Editing a minibinder against a Bacillales DUF4288 protein

The target is a DUF4288 domain-containing protein from Bacillales, and the sequence shown may be only one of its domains.

Target sequence: MPNIKDIELYVPKNRKLNWAFFQETRCMAFLYSRLLPKLNGKENKGIQVFCVESLVYKEQIDRFDSITFNYLPVFVEADVEAFLANTSEEEKKEHALEIVHRGMKLAAHELSWDLSVLEDIYYTIKDLKYENIYPLLKKSSPNKKYTCTILCHHEVKSIDVYLEVKKRNGGVIKKEKLFSVDNTYEQNLFSDYGSLKWILNHKVEFADKDYKTVYTLTFLEKDTPEDLVWRIDKTRK

Starting binder sequence: MSEELKKILKEIKKILEEVESGSKDVPSLIVTVSEEDADELLDEINAIPGYKAFLSPIDPDKPNDFRITLFRKKKES

All structures and binding effects described here are predicted by computation, and none has been measured in a laboratory.

The first mutant carries K73D. Lys73, in the binder's third strand, lies against target Phe64 and near the like charge of target Arg63. The prediction is essentially unchanged, so the starting design remains the running best. Aspartate should remove the repulsion, but the mutant cannot be placed reliably on the target, leaving its contacts unknown.

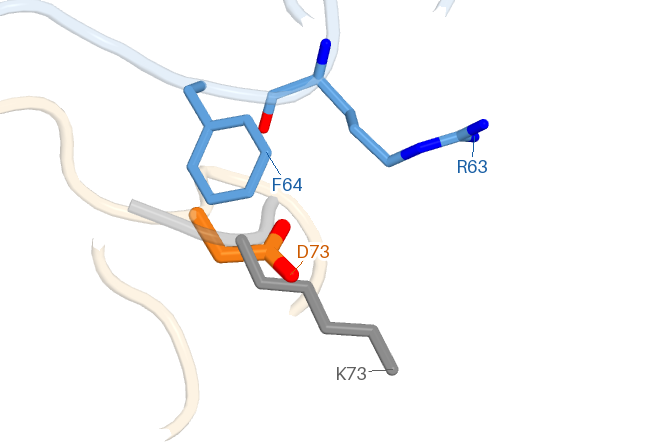
K73D beside target Arg63 and Phe64, with the old side chain in gray, the new one in orange and target residues in blue. Throughout, dashed lines are the polar contacts of just the one model drawn; a bond that most other predictions lack is treated as absent in the text.

P27A replaces a binder loop proline that only grazes target Phe69. This edit is expected to make little difference and is not kept. Alanine allows a more flexible backbone, but the modelled complex is too uncertain to show how the loop responds.

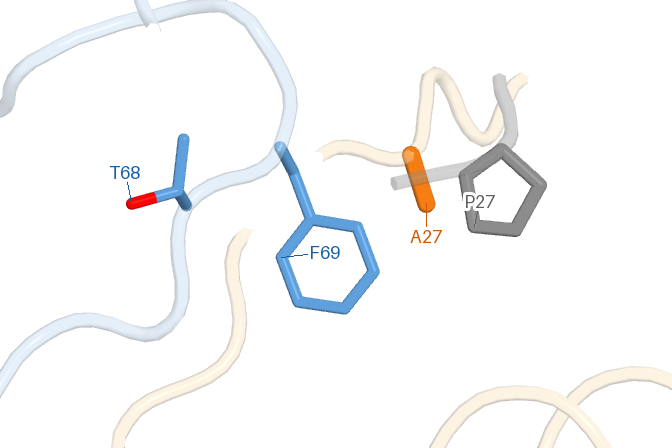
P27A with target Thr68 and Phe69.

In the same loop, V26I alters a valine that rests on target Phe69. The mutant comes out level in the prediction and is set aside. Isoleucine rests on the same ring, so its extra carbon apparently finds nothing useful to do.

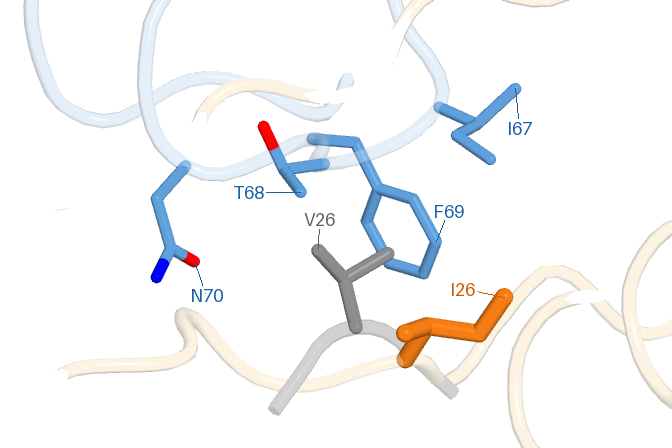
V26I with target Ile67, Thr68, Phe69 and Asn70.

Binder Arg72, in the third strand, makes a backbone hydrogen bond with target Asp65 and leans on target Ile67. Changing it with R72I is expected to hurt, and the edit is dropped. Isoleucine is a natural strand residue, but this mutant has no dependable modelled position, so the cause remains open.

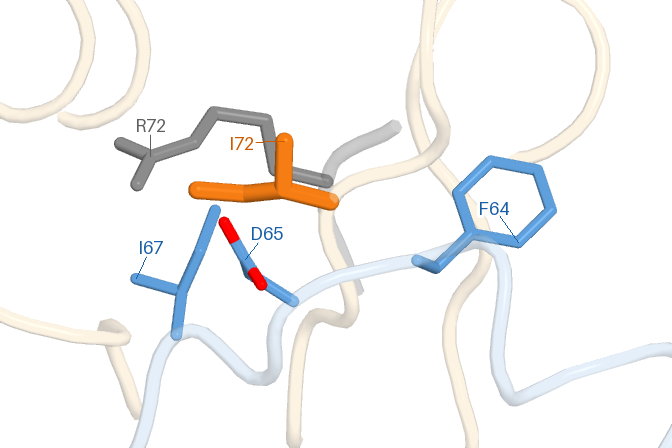
R72I, laid onto the earlier design's pose, with target Phe64, Asp65 and Ile67.

The next mutant, S56T, changes a second-strand serine that touches target Tyr10. It comes out ahead in the prediction and becomes the running best. Threonine keeps Tyr10 and also reaches target Phe50, while binder Phe54 gains contact with target Phe75. The added methyl group probably fills a small space on this aromatic surface, and threonine's branched shape suits a strand.

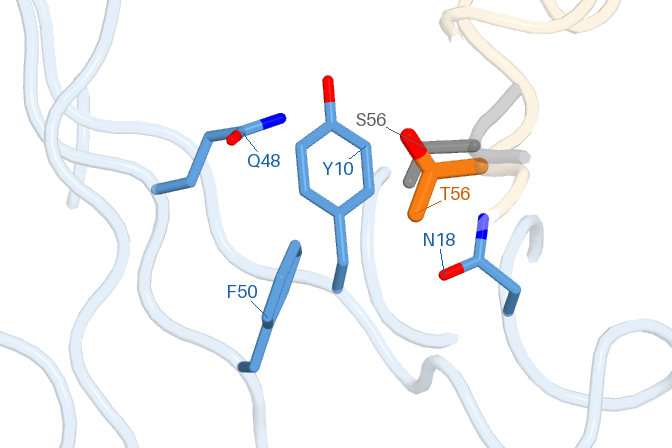
S56T with target Tyr10, Asn18, Gln48 and Phe50.

S28E lengthens a binder loop residue that hardly reaches target Asn70. The edit is expected to help and is carried forward with S56T. Glutamate now lies against Asn70. Binder Val26 exchanges its packing on target Phe69 for a backbone hydrogen bond with it and contacts with target Ile67 and Thr68. The gain may come from this reseating of the loop more than from the new charge.

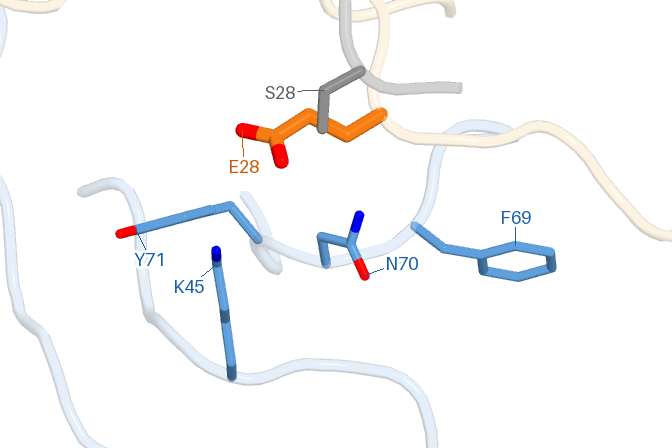
S28E with target Lys45, Phe69, Asn70 and Tyr71.

Nearby, binder Asp25 just brushes target Phe69, and D25G removes its side chain. The prediction puts this mutant ahead, making it the running best. Glycine itself makes little contact, but binder Glu28 gains a backbone hydrogen bond with Phe69 and binder Leu29 meets target Thr68, although Val26 loses some packing. Glycine's flexibility plausibly lets the two backbones align.

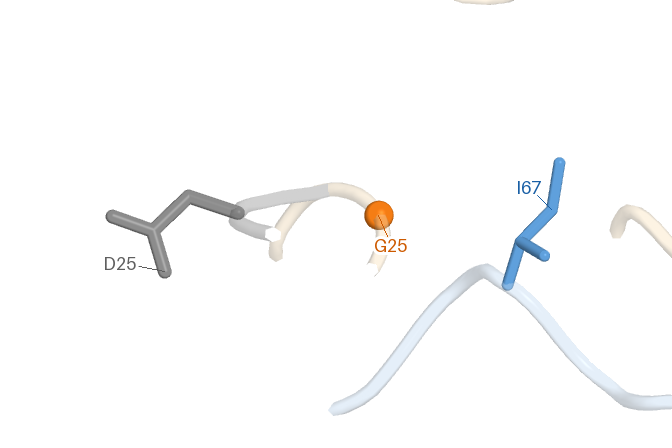
D25G, with the old binder laid onto the new pose, near target Ile67.

F71M changes a third-strand phenylalanine surrounded by target Ile61, Phe64, Asp65, Ser66, Pro73 and Phe75. This edit is expected to help, and it joins the running best. Methionine touches the same residues, while binder Lys52 gains contact with Ile61 and binder Pro57 packs against target Tyr10 and hydrogen-bonds to it through the backbone. A flexible hydrophobic chain may fit this pocket more easily than a rigid ring, letting the neighbouring strand settle.

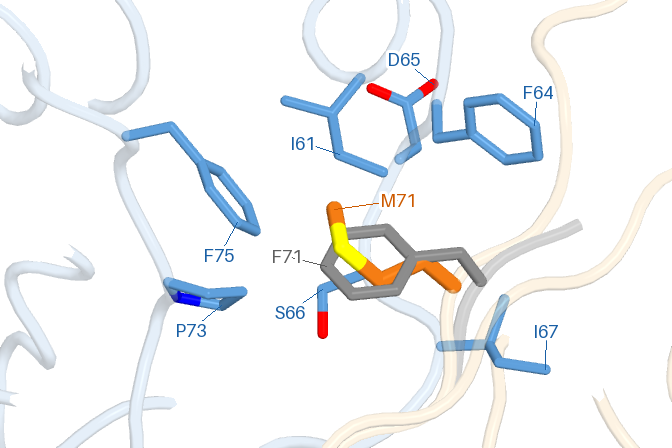
F71M among target Ile61, Phe64, Asp65, Ser66, Ile67, Pro73 and Phe75.

Binder Lys74, just beyond the third strand, lies along target Arg63, Phe64 and Asp65. It forms a salt bridge with Asp65, a hydrogen bond to the backbone of target Asp62 and a backbone pairing with Arg63. With K74Y, the mutant falls far behind in the prediction and is discarded. Tyrosine retains only the Arg63 contacts, and the binder's Val26 and Glu28 lose their bonds to target Phe69. The missing positive charge is a likely cause, which a new salt bridge from binder Lys73 to Asp62 does not offset.

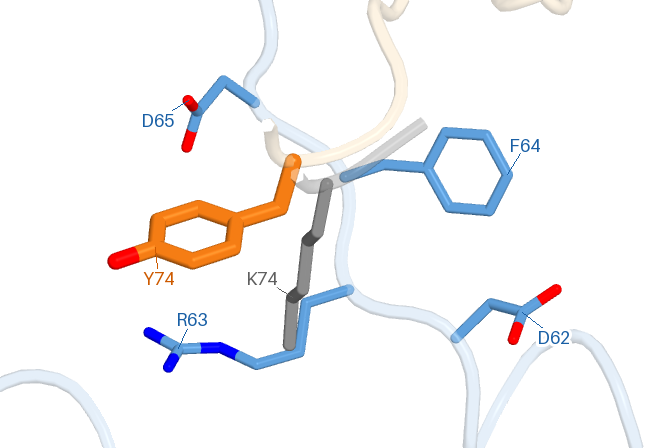
K74Y with target Asp62, Arg63, Phe64 and Asp65.

K52R exchanges one positive residue for another in the second strand, where the lysine lies across target Ile61 and Phe64. The edit is expected to hurt badly, so lysine stays. Arginine touches the same residues, though binder Glu28 loses its backbone bond to target Phe69. The local contacts do not explain so large an effect.

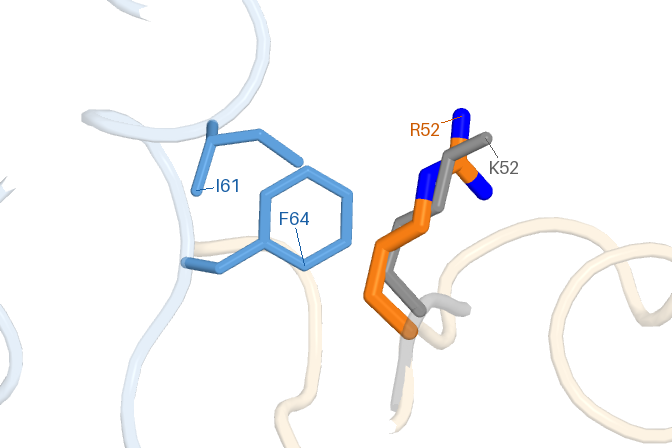
K52R with target Ile61 and Phe64.

In the running best, binder Val26 makes backbone hydrogen bonds with target Ile67 and Phe69. The mutant V26P comes out far behind in the prediction and is not retained. Proline touches target Thr68 and keeps the Phe69 bond, but the Ile67 bond disappears, as do binder Glu28's contacts with Phe69 and Asn70. Since isoleucine was tolerated here earlier, the likely problem is proline's backbone, which is rigid and has no amide hydrogen to donate.

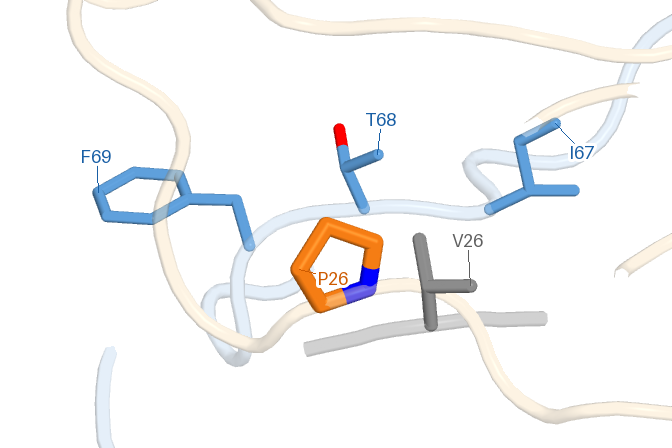
V26P with target Ile67, Thr68 and Phe69.

E18N changes a first-helix glutamate that has no lasting contact with the target. The prediction hardly moves, and the running best stands. Asparagine also stays clear of the target, which probably explains why losing this charge matters little.

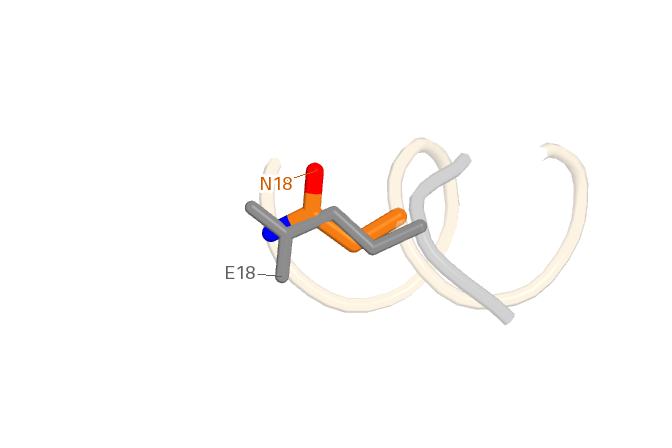
E18N, with no target residue near enough to be drawn.

Its neighbour in the helix, binder Val19, rests on target Ile67. V19P is expected to hurt greatly and is left out. Proline loses that contact, and binder Thr56 and Thr69 come away from target Phe50. Removing a hydrophobic contact while disturbing the helix could account for changes this widespread.

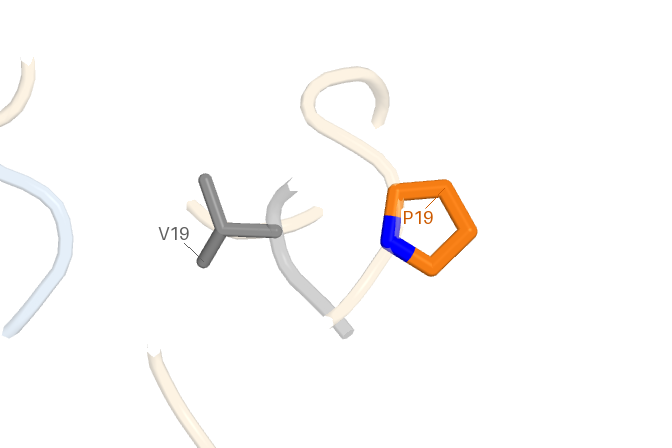
V19P, with the old binder laid onto the new pose and no target residue near enough to be drawn.

I68F enlarges a third-strand isoleucine that only skims target Thr68. The prediction places the mutant well behind, and it is dropped. The new residue makes a backbone hydrogen bond to Thr68, but binder Val26 and Glu28 lose their backbone bonds to target Ile67 and Phe69, respectively. The larger ring may be pushing the binder's loop out of alignment.

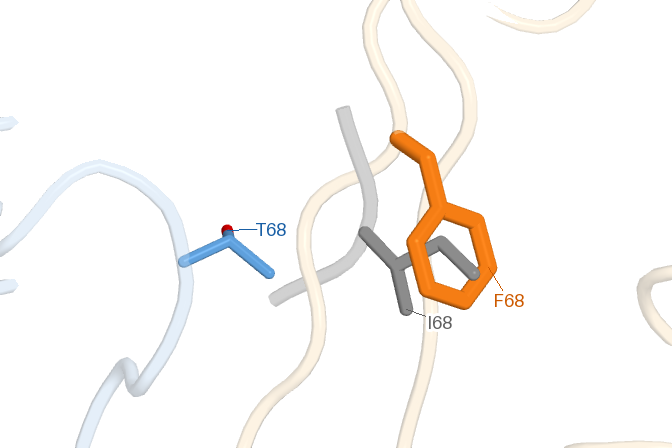
I68F with target Thr68.

Binder Thr56 now sits against target Tyr10 and Phe50 and hydrogen-bonds to target Gln48. The edit T56F is expected to hurt severely, so threonine remains. Phenylalanine extends to target Pro12 and Asn18 but gives up the Gln48 bond, while binder Phe54 loses target Phe75 and binder Glu28 loses its contacts. The site seems to have room for threonine's methyl group but not for a ring, and may also favor a hydroxyl.

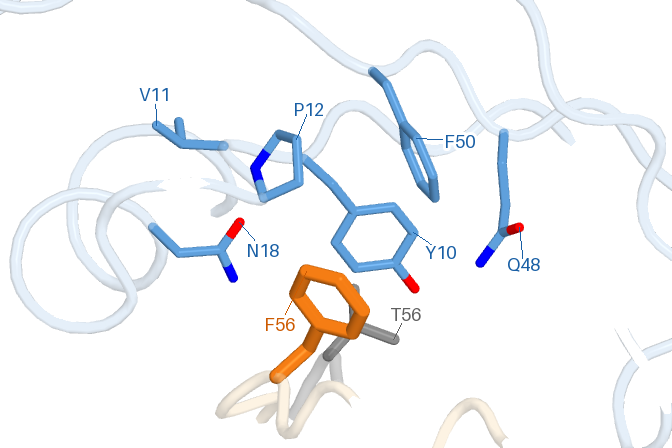
T56F with target Tyr10, Val11, Pro12, Asn18, Gln48 and Phe50.

V19F returns to the helix valine that rests on target Ile67. This mutant comes out behind in the prediction and is not kept. Phenylalanine still touches Ile67, but binder Val26 and Glu28 lose backbone bonds to the target, and binder Glu35 loses its salt bridge with target Arg15. Taken with the proline result, this suggests a need for a compact hydrophobic residue that leaves the helix intact.

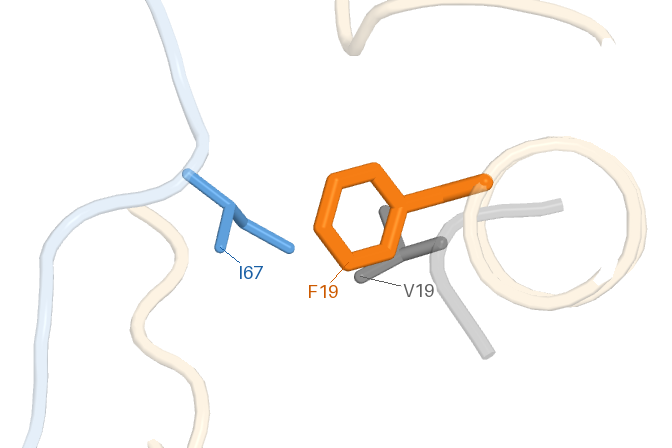
V19F with target Ile67.

K74I replaces the lysine that bonds to target Asp62 and Asp65 and lies along Arg63 and Phe64. It is expected to hurt substantially, and the running best is unchanged. Isoleucine preserves the packing and the backbone pairing with Arg63, yet loses both the Asp62 hydrogen bond and the Asp65 salt bridge. Tyrosine lost these too, which points to lysine's charged tip as the important feature.

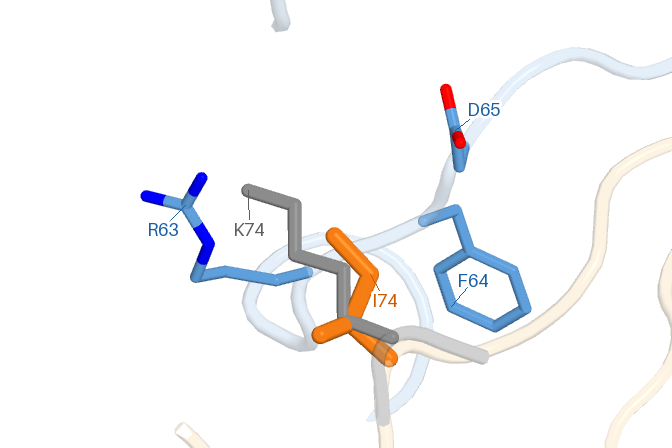
K74I, with the old binder laid onto the new pose, beside target Arg63, Phe64 and Asp65.

Binder Phe54, in the second strand, nestles among target Pro12, Phe50, Tyr57, Ile61 and Phe75. F54W comes out far behind in the prediction and is discarded. Tryptophan adds a hydrogen bond to Tyr57 but loses Phe75, and binder Thr56 and Thr69 part from Phe50. The bulkier ring probably props the binder's sheet away from the target.

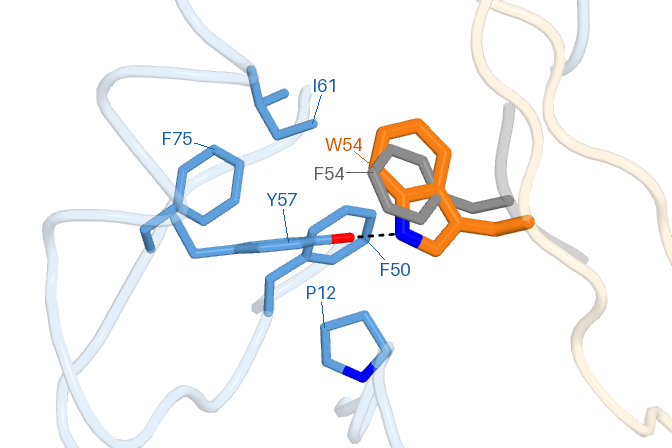
F54W among target Pro12, Phe50, Tyr57, Ile61 and Phe75.

The best design overall carries D25G, S28E, S56T and F71M. It comes out far ahead of the start in the prediction, and its interface is modelled with confidence.

Final binder sequence: MSEELKKILKEIKKILEEVESGSKGVPELIVTVSEEDADELLDEINAIPGYKAFLTPIDPDKPNDFRITLMRKKKES

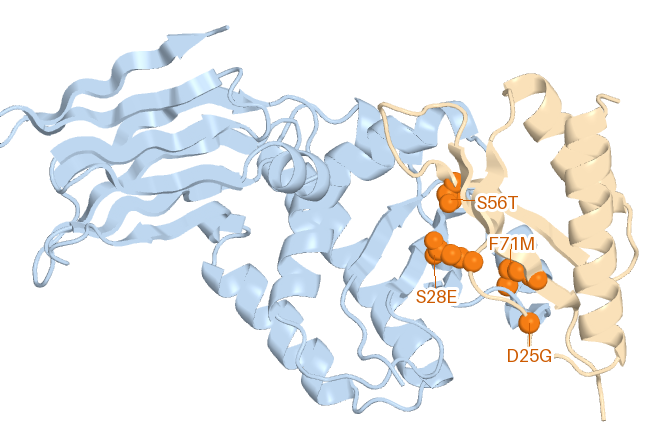
The whole final complex, with the target in pale blue, the binder in pale orange and the side chains that differ from the start as orange spheres.

Against this target, the predictions favor a binder that pairs its backbone with the stretch from Arg63 to Phe69. Binder Leu70, Arg72 and Lys74 do this on one side, and Val26 and Glu28 do so from a loop that benefits from glycine at position 25. Many of the mutants that fall behind lose the bond between binder Glu28 and target Phe69, even when the edit is distant.

The target's hydrophobic surface favors closely sized binder side chains: phenylalanine at 54 and methionine at 71 around target Ile61 and Phe75, threonine at 56 by target Tyr10, Gln48 and Phe50, and valine at 19 against target Ile67. Lysine is favored at 74, beside target Asp62 and Asp65, and over arginine at 52. Binder Glu35 and Asp39 pair with target Arg15, and binder Arg67 with target Glu8, though these positions were not edited. The predictions disfavor larger aromatic residues at 19, 54, 56 and 68, proline at 19 or 26, isoleucine at 72, and uncharged replacements at 74.